# Mutations in a minibinder directed at a cyanobacterial RNA-binding protein

Target, an RNA-binding protein from Cyanophyceae (possibly a single domain): MKSQLSSGKEWLEQLLTLMGVAAEVKTEGFETVTADSDFNWLSISVNDLTETQKQQLIGNKGESIDAIQYLTNTILNLDADPEVQSSFIVELDGYRVQRNQELATLTQDAIAQVQSTGEEVAIPGLSSAERKQIHSLLESTAGLSSESRGQEPNRQLVILPQ

Starting binder: NEEIEELMKKVRKEFDKLMEKIKKKKNSEKAKKLEALAKLLEKVFDKVYKVIDDDEDDDDIIEIFKALLKILKLIPIFAEQ

This is the structural model for those sequences.
């Protein structure tokens, strides 16, 4: 039986190859990280990529790698049985690790500001997935709530006191 | 939804560009890869139409079309190497 992780690896490798960017997708290095057990990590190997190809695959503010990730999730979950649903993270060249550190900083700064002033704080420049991630974290955090406001591309996550 | 209709028009335009490249490179190894990619993307189109018939909200449909458009725009960049 083929796993969702194996299916995601194969689909992403097929997509990249057909686009003219032959790159291996690795899964093993991220499966040992226990901090996020609900996600399947697909890491695009940088071994055969030029710097230009890496930048193009990531795109401005991650728009390209986010699109690839979204499409991967769409294809694999709509083809899968309803009981086999997965969330995939597509990583390249440490982009996701660095982005997670930036998000952690933005979130902590916003929390501190709300706690200090009692007034709401907006975080701009987040993807839809990033807003969902932070929203879920804050719903389990006492004394704070969040909601998304506005329209793309200017949609913001607003953190506010309960 | 006007945003969905605009995105669909943009996606069709970029897909038509891909199909034109396939016609120009007939019987080549590149044409075979582009045909396979077009077939893969057609599966995505079929899934999007199923999503439109379901209770999926407009935001998810918009994100699917945005992702498709971005990928279609990446293909010629890599193909020109």

All structures and outcomes here are computed, and none has been confirmed by experiment.

Mutant 1. K70Y and L74I alter helix 3 of the starting binder, the first incumbent. K70 lies against target E63, S64 and A67, forming a salt bridge with E63, while L74 meets target M19 and S64. The mutant underperforms in silico. Y70 keeps the same neighbors without the salt bridge, and I74 only grazes its partners. The ring may fit poorly and loosen nearby packing, though the two effects cannot be separated.

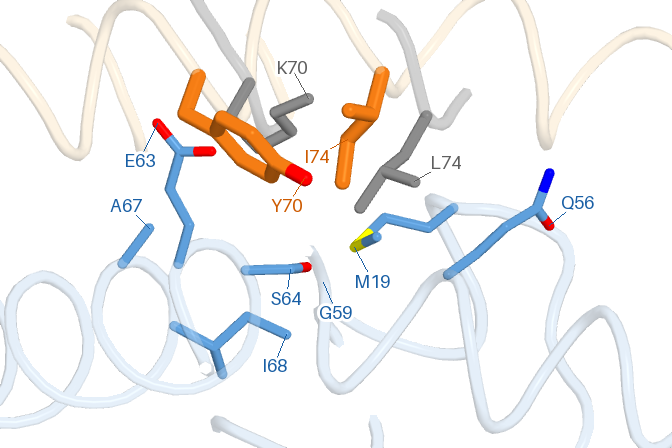
K70Y and L74I near target M19, E63, S64 and A67, with old side chains in gray, new ones in orange and target residues in blue. Dashes in these pictures mark polar contacts in a single prediction; some don't hold up in repeat predictions, and the text doesn't count them.

Mutant 2. I75N and F78W lie late in helix 3, where I75 brushes target M19 and F78 nestles among target M19, V21, Q53, Q56 and L57. Predicted affinity is much lower. No reliable complex emerges. Tryptophan may be too large for this site, or asparagine too polar beside it.

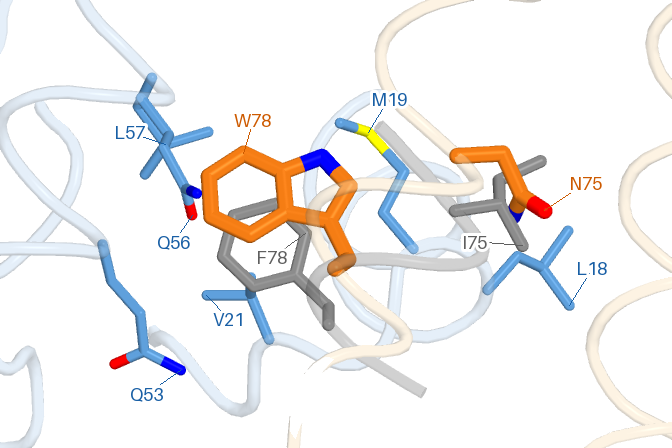
F78W and I75N with target M19, V21, Q53, Q56 and L57.

Mutant 3. D60E, A67V and L74Y all fall on helix 3. D60 skims target Y70, binder A67 faces target A67, and L74 contacts target M19 and S64. Together they are predicted to be very harmful. The binder cannot be placed with confidence, although crowding is a plausible cause, since two closely packed side chains grow.

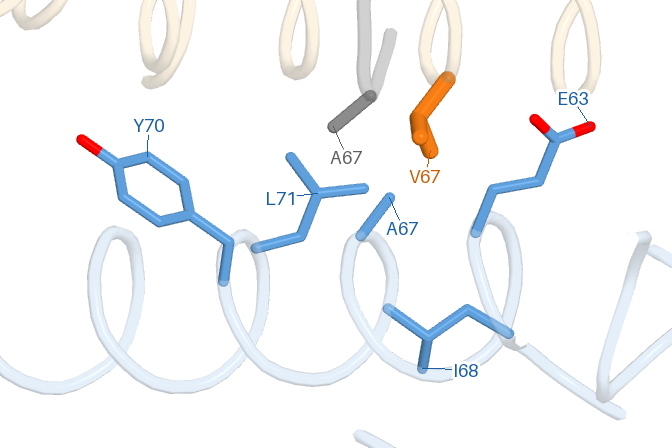
A67V with target A67, Y70 and L71.

Mutant 4. I71V, L74F and I77A replace residues that touch, respectively, target A67, I68 and L71; M19 and S64; and Q56. The set is predicted to be harmless but brings no gain, so the incumbent stays. V71 loses target I68, F74 picks it up, and A77 hardly reaches target Q56. The larger ring may make up for its smaller neighbor.

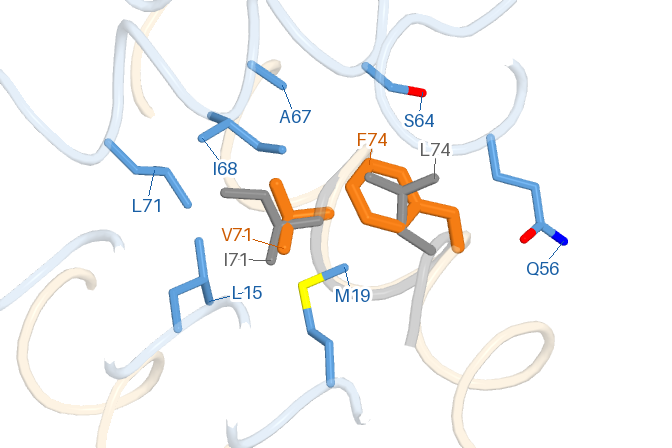
L74F and I71V with target M19, S64, A67, I68 and L71.

Mutant 5. V44L changes a helix 2 residue resting on target L71 and I75, and K66R a helix 3 residue with no lasting target contact. The mutant is predicted to bind more weakly. L44 trades target L71 for W11, R66 just brushes target E152, and binder L74 loses target S64. A longer side chain at 44 may shift how the helices sit.

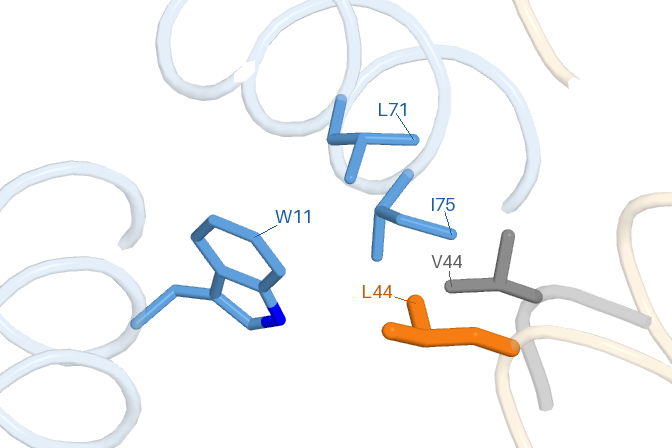
V44L with target W11, L71 and I75.

Mutant 6. L37V, L68I and I75L exchange aliphatic residues. L37, in helix 2, covers target L18 and M19; in helix 3, L68 meets target L71 and I75 grazes target M19. The combination is predicted to impair binding severely. No dependable binding arrangement is found, which suggests that side-chain shape matters even when hydrophobicity is preserved.

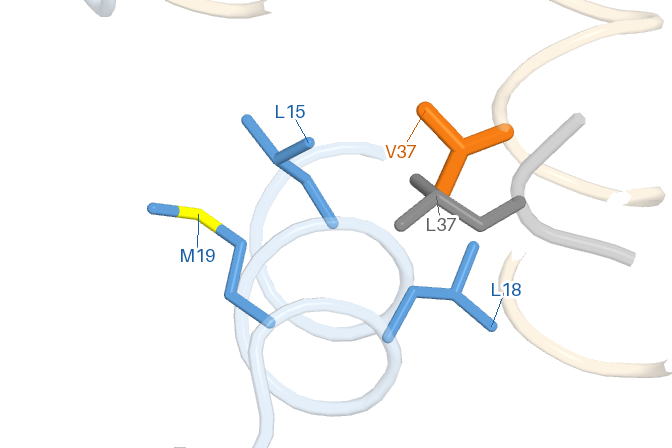
L37V with target L15, L18 and M19.

Mutant 7. L40M alters a helix 2 contact with target W11 and L15, and A67V the binder residue opposite target A67. Predicted affinity is lower. M40 adds target Q14 and V67 adds target Y70 and L71, but binder V44 and L68 both lose target L71. Valine may wedge the helices apart, so that new contacts displace existing ones.

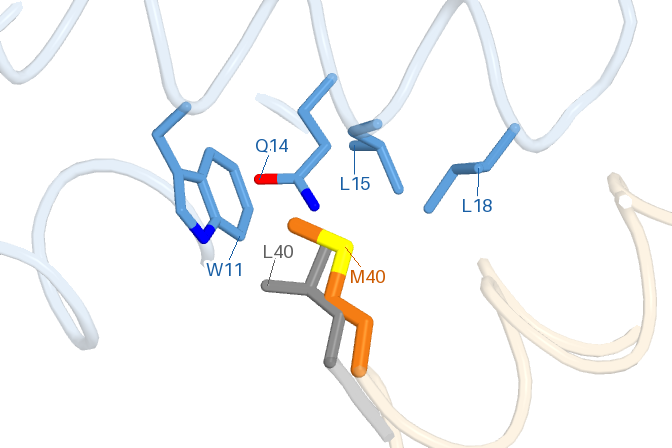
L40M with target W11, Q14, L15 and L18.

Mutant 8. V44F and E63W introduce aromatic rings. V44 sits against target L71 and I75, while binder E63, in helix 3, touches target Y70 and lies near the like-charged target E152. This mutant underperforms badly in silico. Its placement on the target is uncertain; either ring could be too bulky, outweighing any relief of charge repulsion.

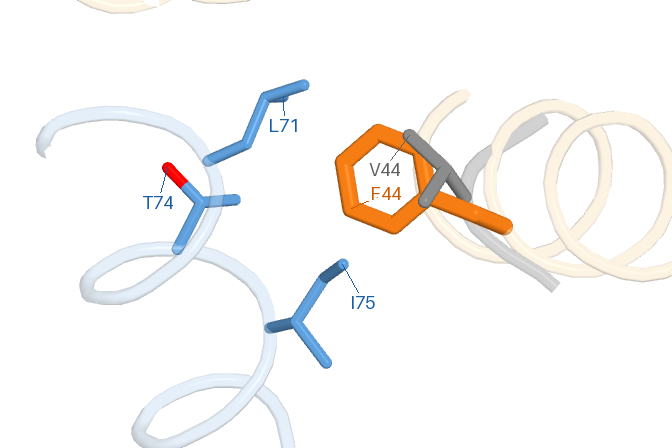
V44F with target L71, T74 and I75.

Mutant 9. D60E lengthens the residue that skims target Y70, and A67G removes the methyl group facing target A67. The pair is predicted to bind far more weakly. No trustworthy complex is obtained. Glycine could destabilize helix 3 and leave a gap, but D60E, also present in mutant 3, may share the blame.

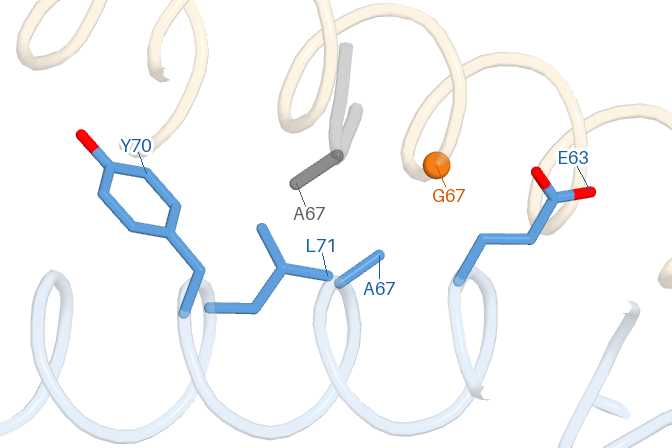
A67G with target A67, Y70 and L71.

Mutant 10. L40F and L74V replace leucines, the first against target W11 and L15 and the second against target M19 and S64. They are predicted to be harmful. F40 extends to target Q14 and L18, but binder A36 loses L18, V74 makes only glancing contacts, and binder K70 loses its salt bridge. Valine may be too short to fill its site.

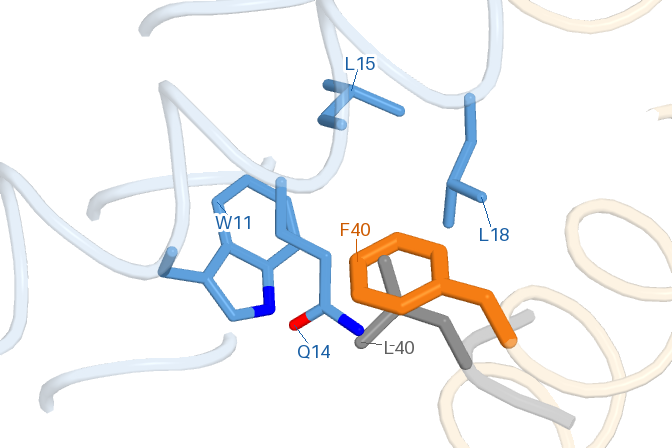
L40F with target W11, Q14, L15 and L18.

Mutant 11. K70R and L74I revisit the lysine paired with target E63 and the leucine beside target M19 and S64. Predicted affinity is essentially unchanged, and the incumbent stands. Both new residues preserve the old contacts, including the salt bridge. Isoleucine is evidently tolerable at 74, pointing to K70Y as the likelier liability in mutant 1.

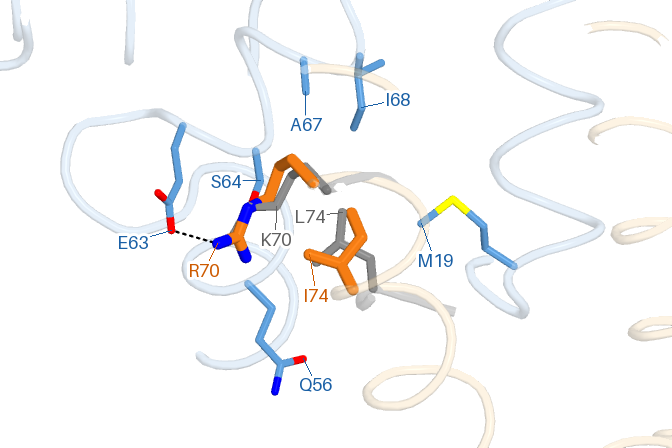
K70R and L74I with target M19, E63, S64 and A67.

Mutant 12. K33Y, D60Y and A67Q change a helix 2 contact with target L18, a faint one with target Y70, and the close approach to target A67. The mutant is predicted to impair binding. Y33 adds target G20, Y60 remains peripheral, and Q67 spreads onto target Y70 and L71. Binder V44 and I64 lose those same two residues, again suggesting that bulk at 67 displaces its neighbors.

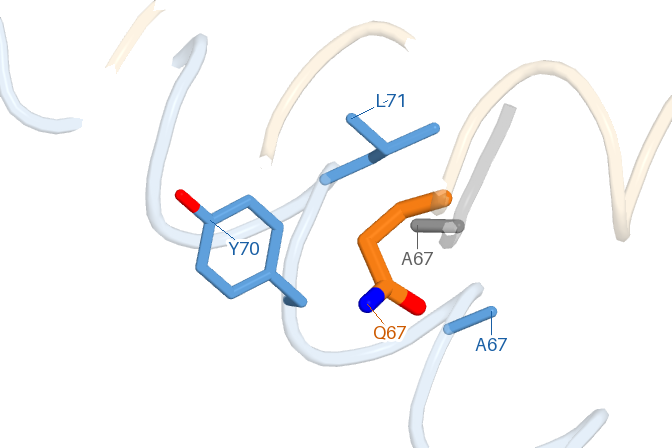
A67Q with target A67, Y70 and L71.

Mutant 13. A67S and K70I affect the alanine facing target A67 and the lysine bridging to target E63. The mutant outperforms the incumbent in silico, and both mutations are carried forward. S67 still meets target A67, and I70 keeps the lysine's neighbors without its salt bridge, which thus appears dispensable. Serine is probably small enough to fit, but the contacts do not explain the gain.

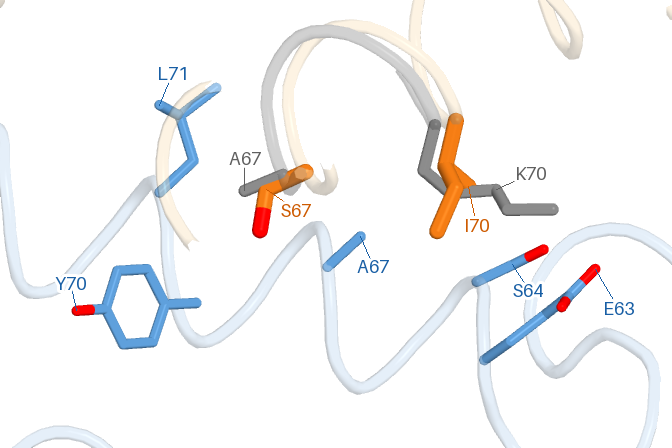
K70I and A67S with target E63, S64 and A67.

Mutant 14. K66W replaces a lysine that now grazes target P153, and I70N the isoleucine against target E63, S64 and A67. Predicted affinity is higher, making this the incumbent. W66 lies against target E152 and P153, while N70 makes only light contact. Binder E3 also reaches target Q151, and binder E63 target S128. A broad ring against a proline-containing loop is the likely benefit, although it is not tested alone.

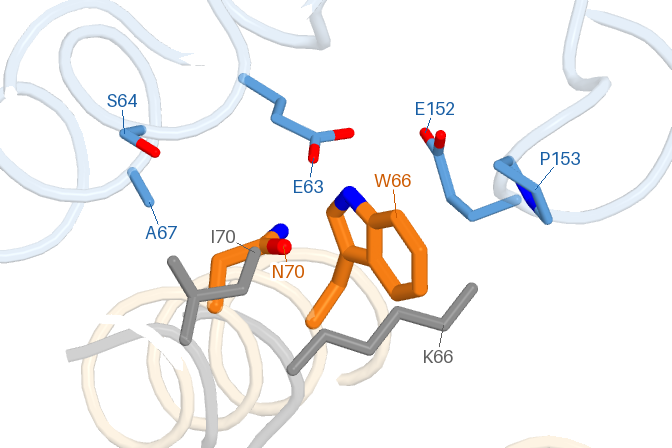
I70N and K66W with target E63, S64, A67, E152 and P153.

Mutant 15. E3Y, L37I and W66K involve all three helices. E3, in helix 1, touches target Q151; L37 covers target L18 and M19; and W66 meets target E152 and P153. The set is predicted to be very harmful. Y3 reaches target E152 and P153, but K66 makes no persistent contact and I37 loses target M19. Removing the tryptophan and reshaping residue 37 may both be costly.

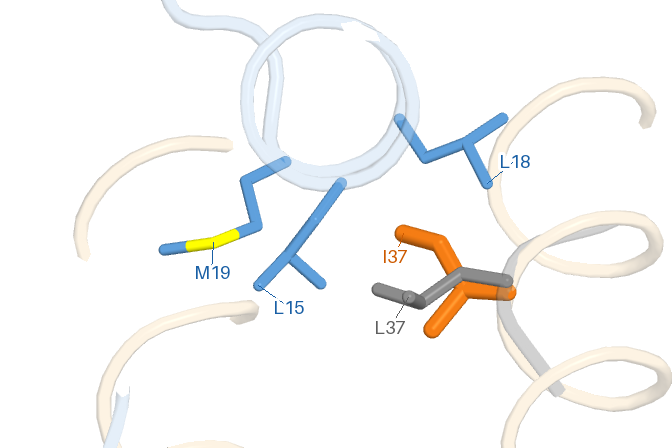
L37I with target L15, L18 and M19.

Mutant 16. E3Y, K47R and I64A replace the contact with target Q151, a helix 2 salt bridge to target D79, and a helix 3 contact with target Y70 and T74. The mutant is predicted to bind more tightly and becomes the incumbent. Y3 lies along target Q151 and E152, hydrogen-bonding to the E152 backbone. R47 gives up the salt bridge and rests on target T74 and L78, while A64 retains target Y70. Tyrosine may suit this acidic loop better than glutamate, though its presence in mutant 15 shows that it does not guarantee a gain.

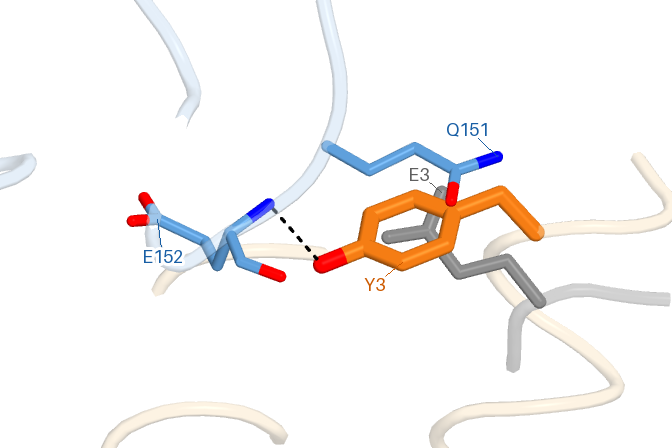
E3Y with target Q151 and E152.

Mutant 17. D59S and S67V alter helix 3, where D59 forms a salt bridge with target R155 and S67 touches target A67 and Y70. Predicted affinity is much lower. S59 scarcely reaches the arginine, and although V67 keeps the serine's partners, binder A64 loses target Y70. The lost charge pair and crowding at 67 probably both contribute.

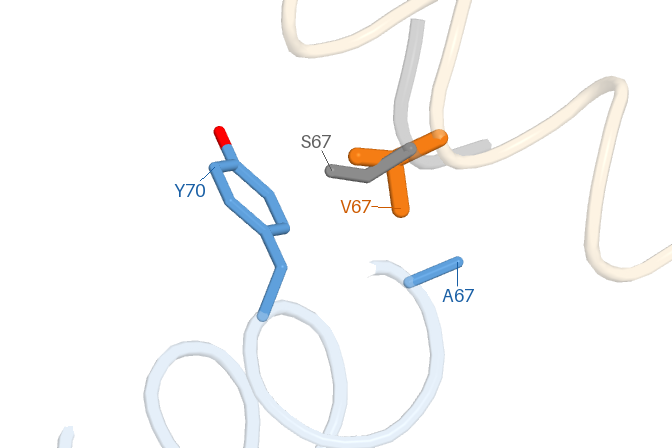
S67V with target A67 and Y70.

Mutant 18. L37V shortens the leucine against target L18 and M19, and D59S removes the aspartate paired with target R155. The mutant underperforms in silico. V37 loses target M19 and the salt bridge disappears, losses that new contacts from binder L41 and V44 to target L71 apparently cannot offset. The steeper decline in mutant 17, which shares D59S, suggests that valine costs more at 67 than at 37.

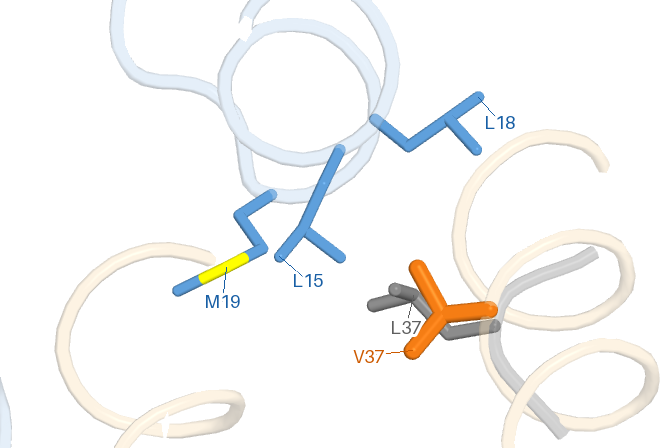
L37V with target L15, L18 and M19.

The best design is mutant 16, which carries E3Y, K47R, I64A, K66W, A67S and K70N relative to the start. Its interface is confidently modelled, and it is predicted to bind far more tightly than the starting binder.

Final binder: NEYIEELMKKVRKEFDKLMEKIKKKKNSEKAKKLEALAKLLEKVFDRVYKVIDDDEDDDDIIEAFWSLLNILKLIPIFAEQ

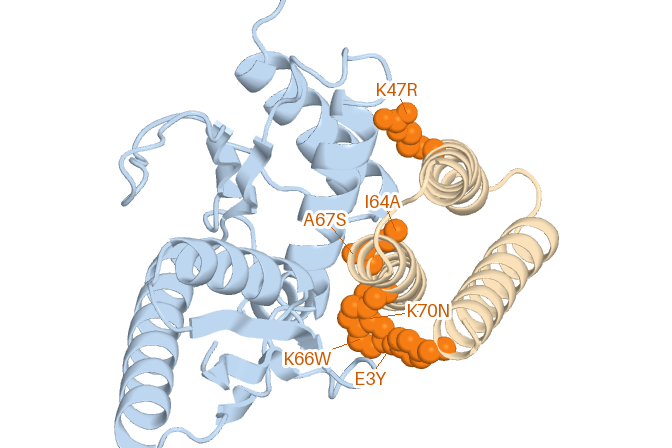
The final complex, with the target in pale blue, the binder in pale orange and side chains that differ from the start as orange spheres.

For this target, the predictions favor a closely fitted hydrophobic core on binder helices 2 and 3. L37 covers target L18 and M19, L40 meets target W11 and I75, V44 meets target T74 and I75, and I71 lies against target A67, I68 and L71. F78 occupies the site around target M19, V21 and L57. Beside target M19 and S64, position 74 accepts leucine, isoleucine or phenylalanine in suitable combinations. Position 67, directly opposite target A67, appears to need a small side chain, alanine or serine.

At the periphery, the predictions favor aromatic residues at 3 and 66 against the target's Q151–P153 loop, and acidic residues at 59, 60 and 63 to pair with target R155 and K132. Positions 47 and 70 do not seem to need their original salt bridges: the best design has arginine against target T74 and L78, and a lightly engaged asparagine near target E63.

The predictions disfavor valine, glutamine or glycine at 67, β-branched residues at 37, larger residues at 40, 44 or 78, tyrosine at 70, tyrosine or valine at 74, and loss of D59 or W66. Every mutant combines several mutations, so these preferences remain inferences.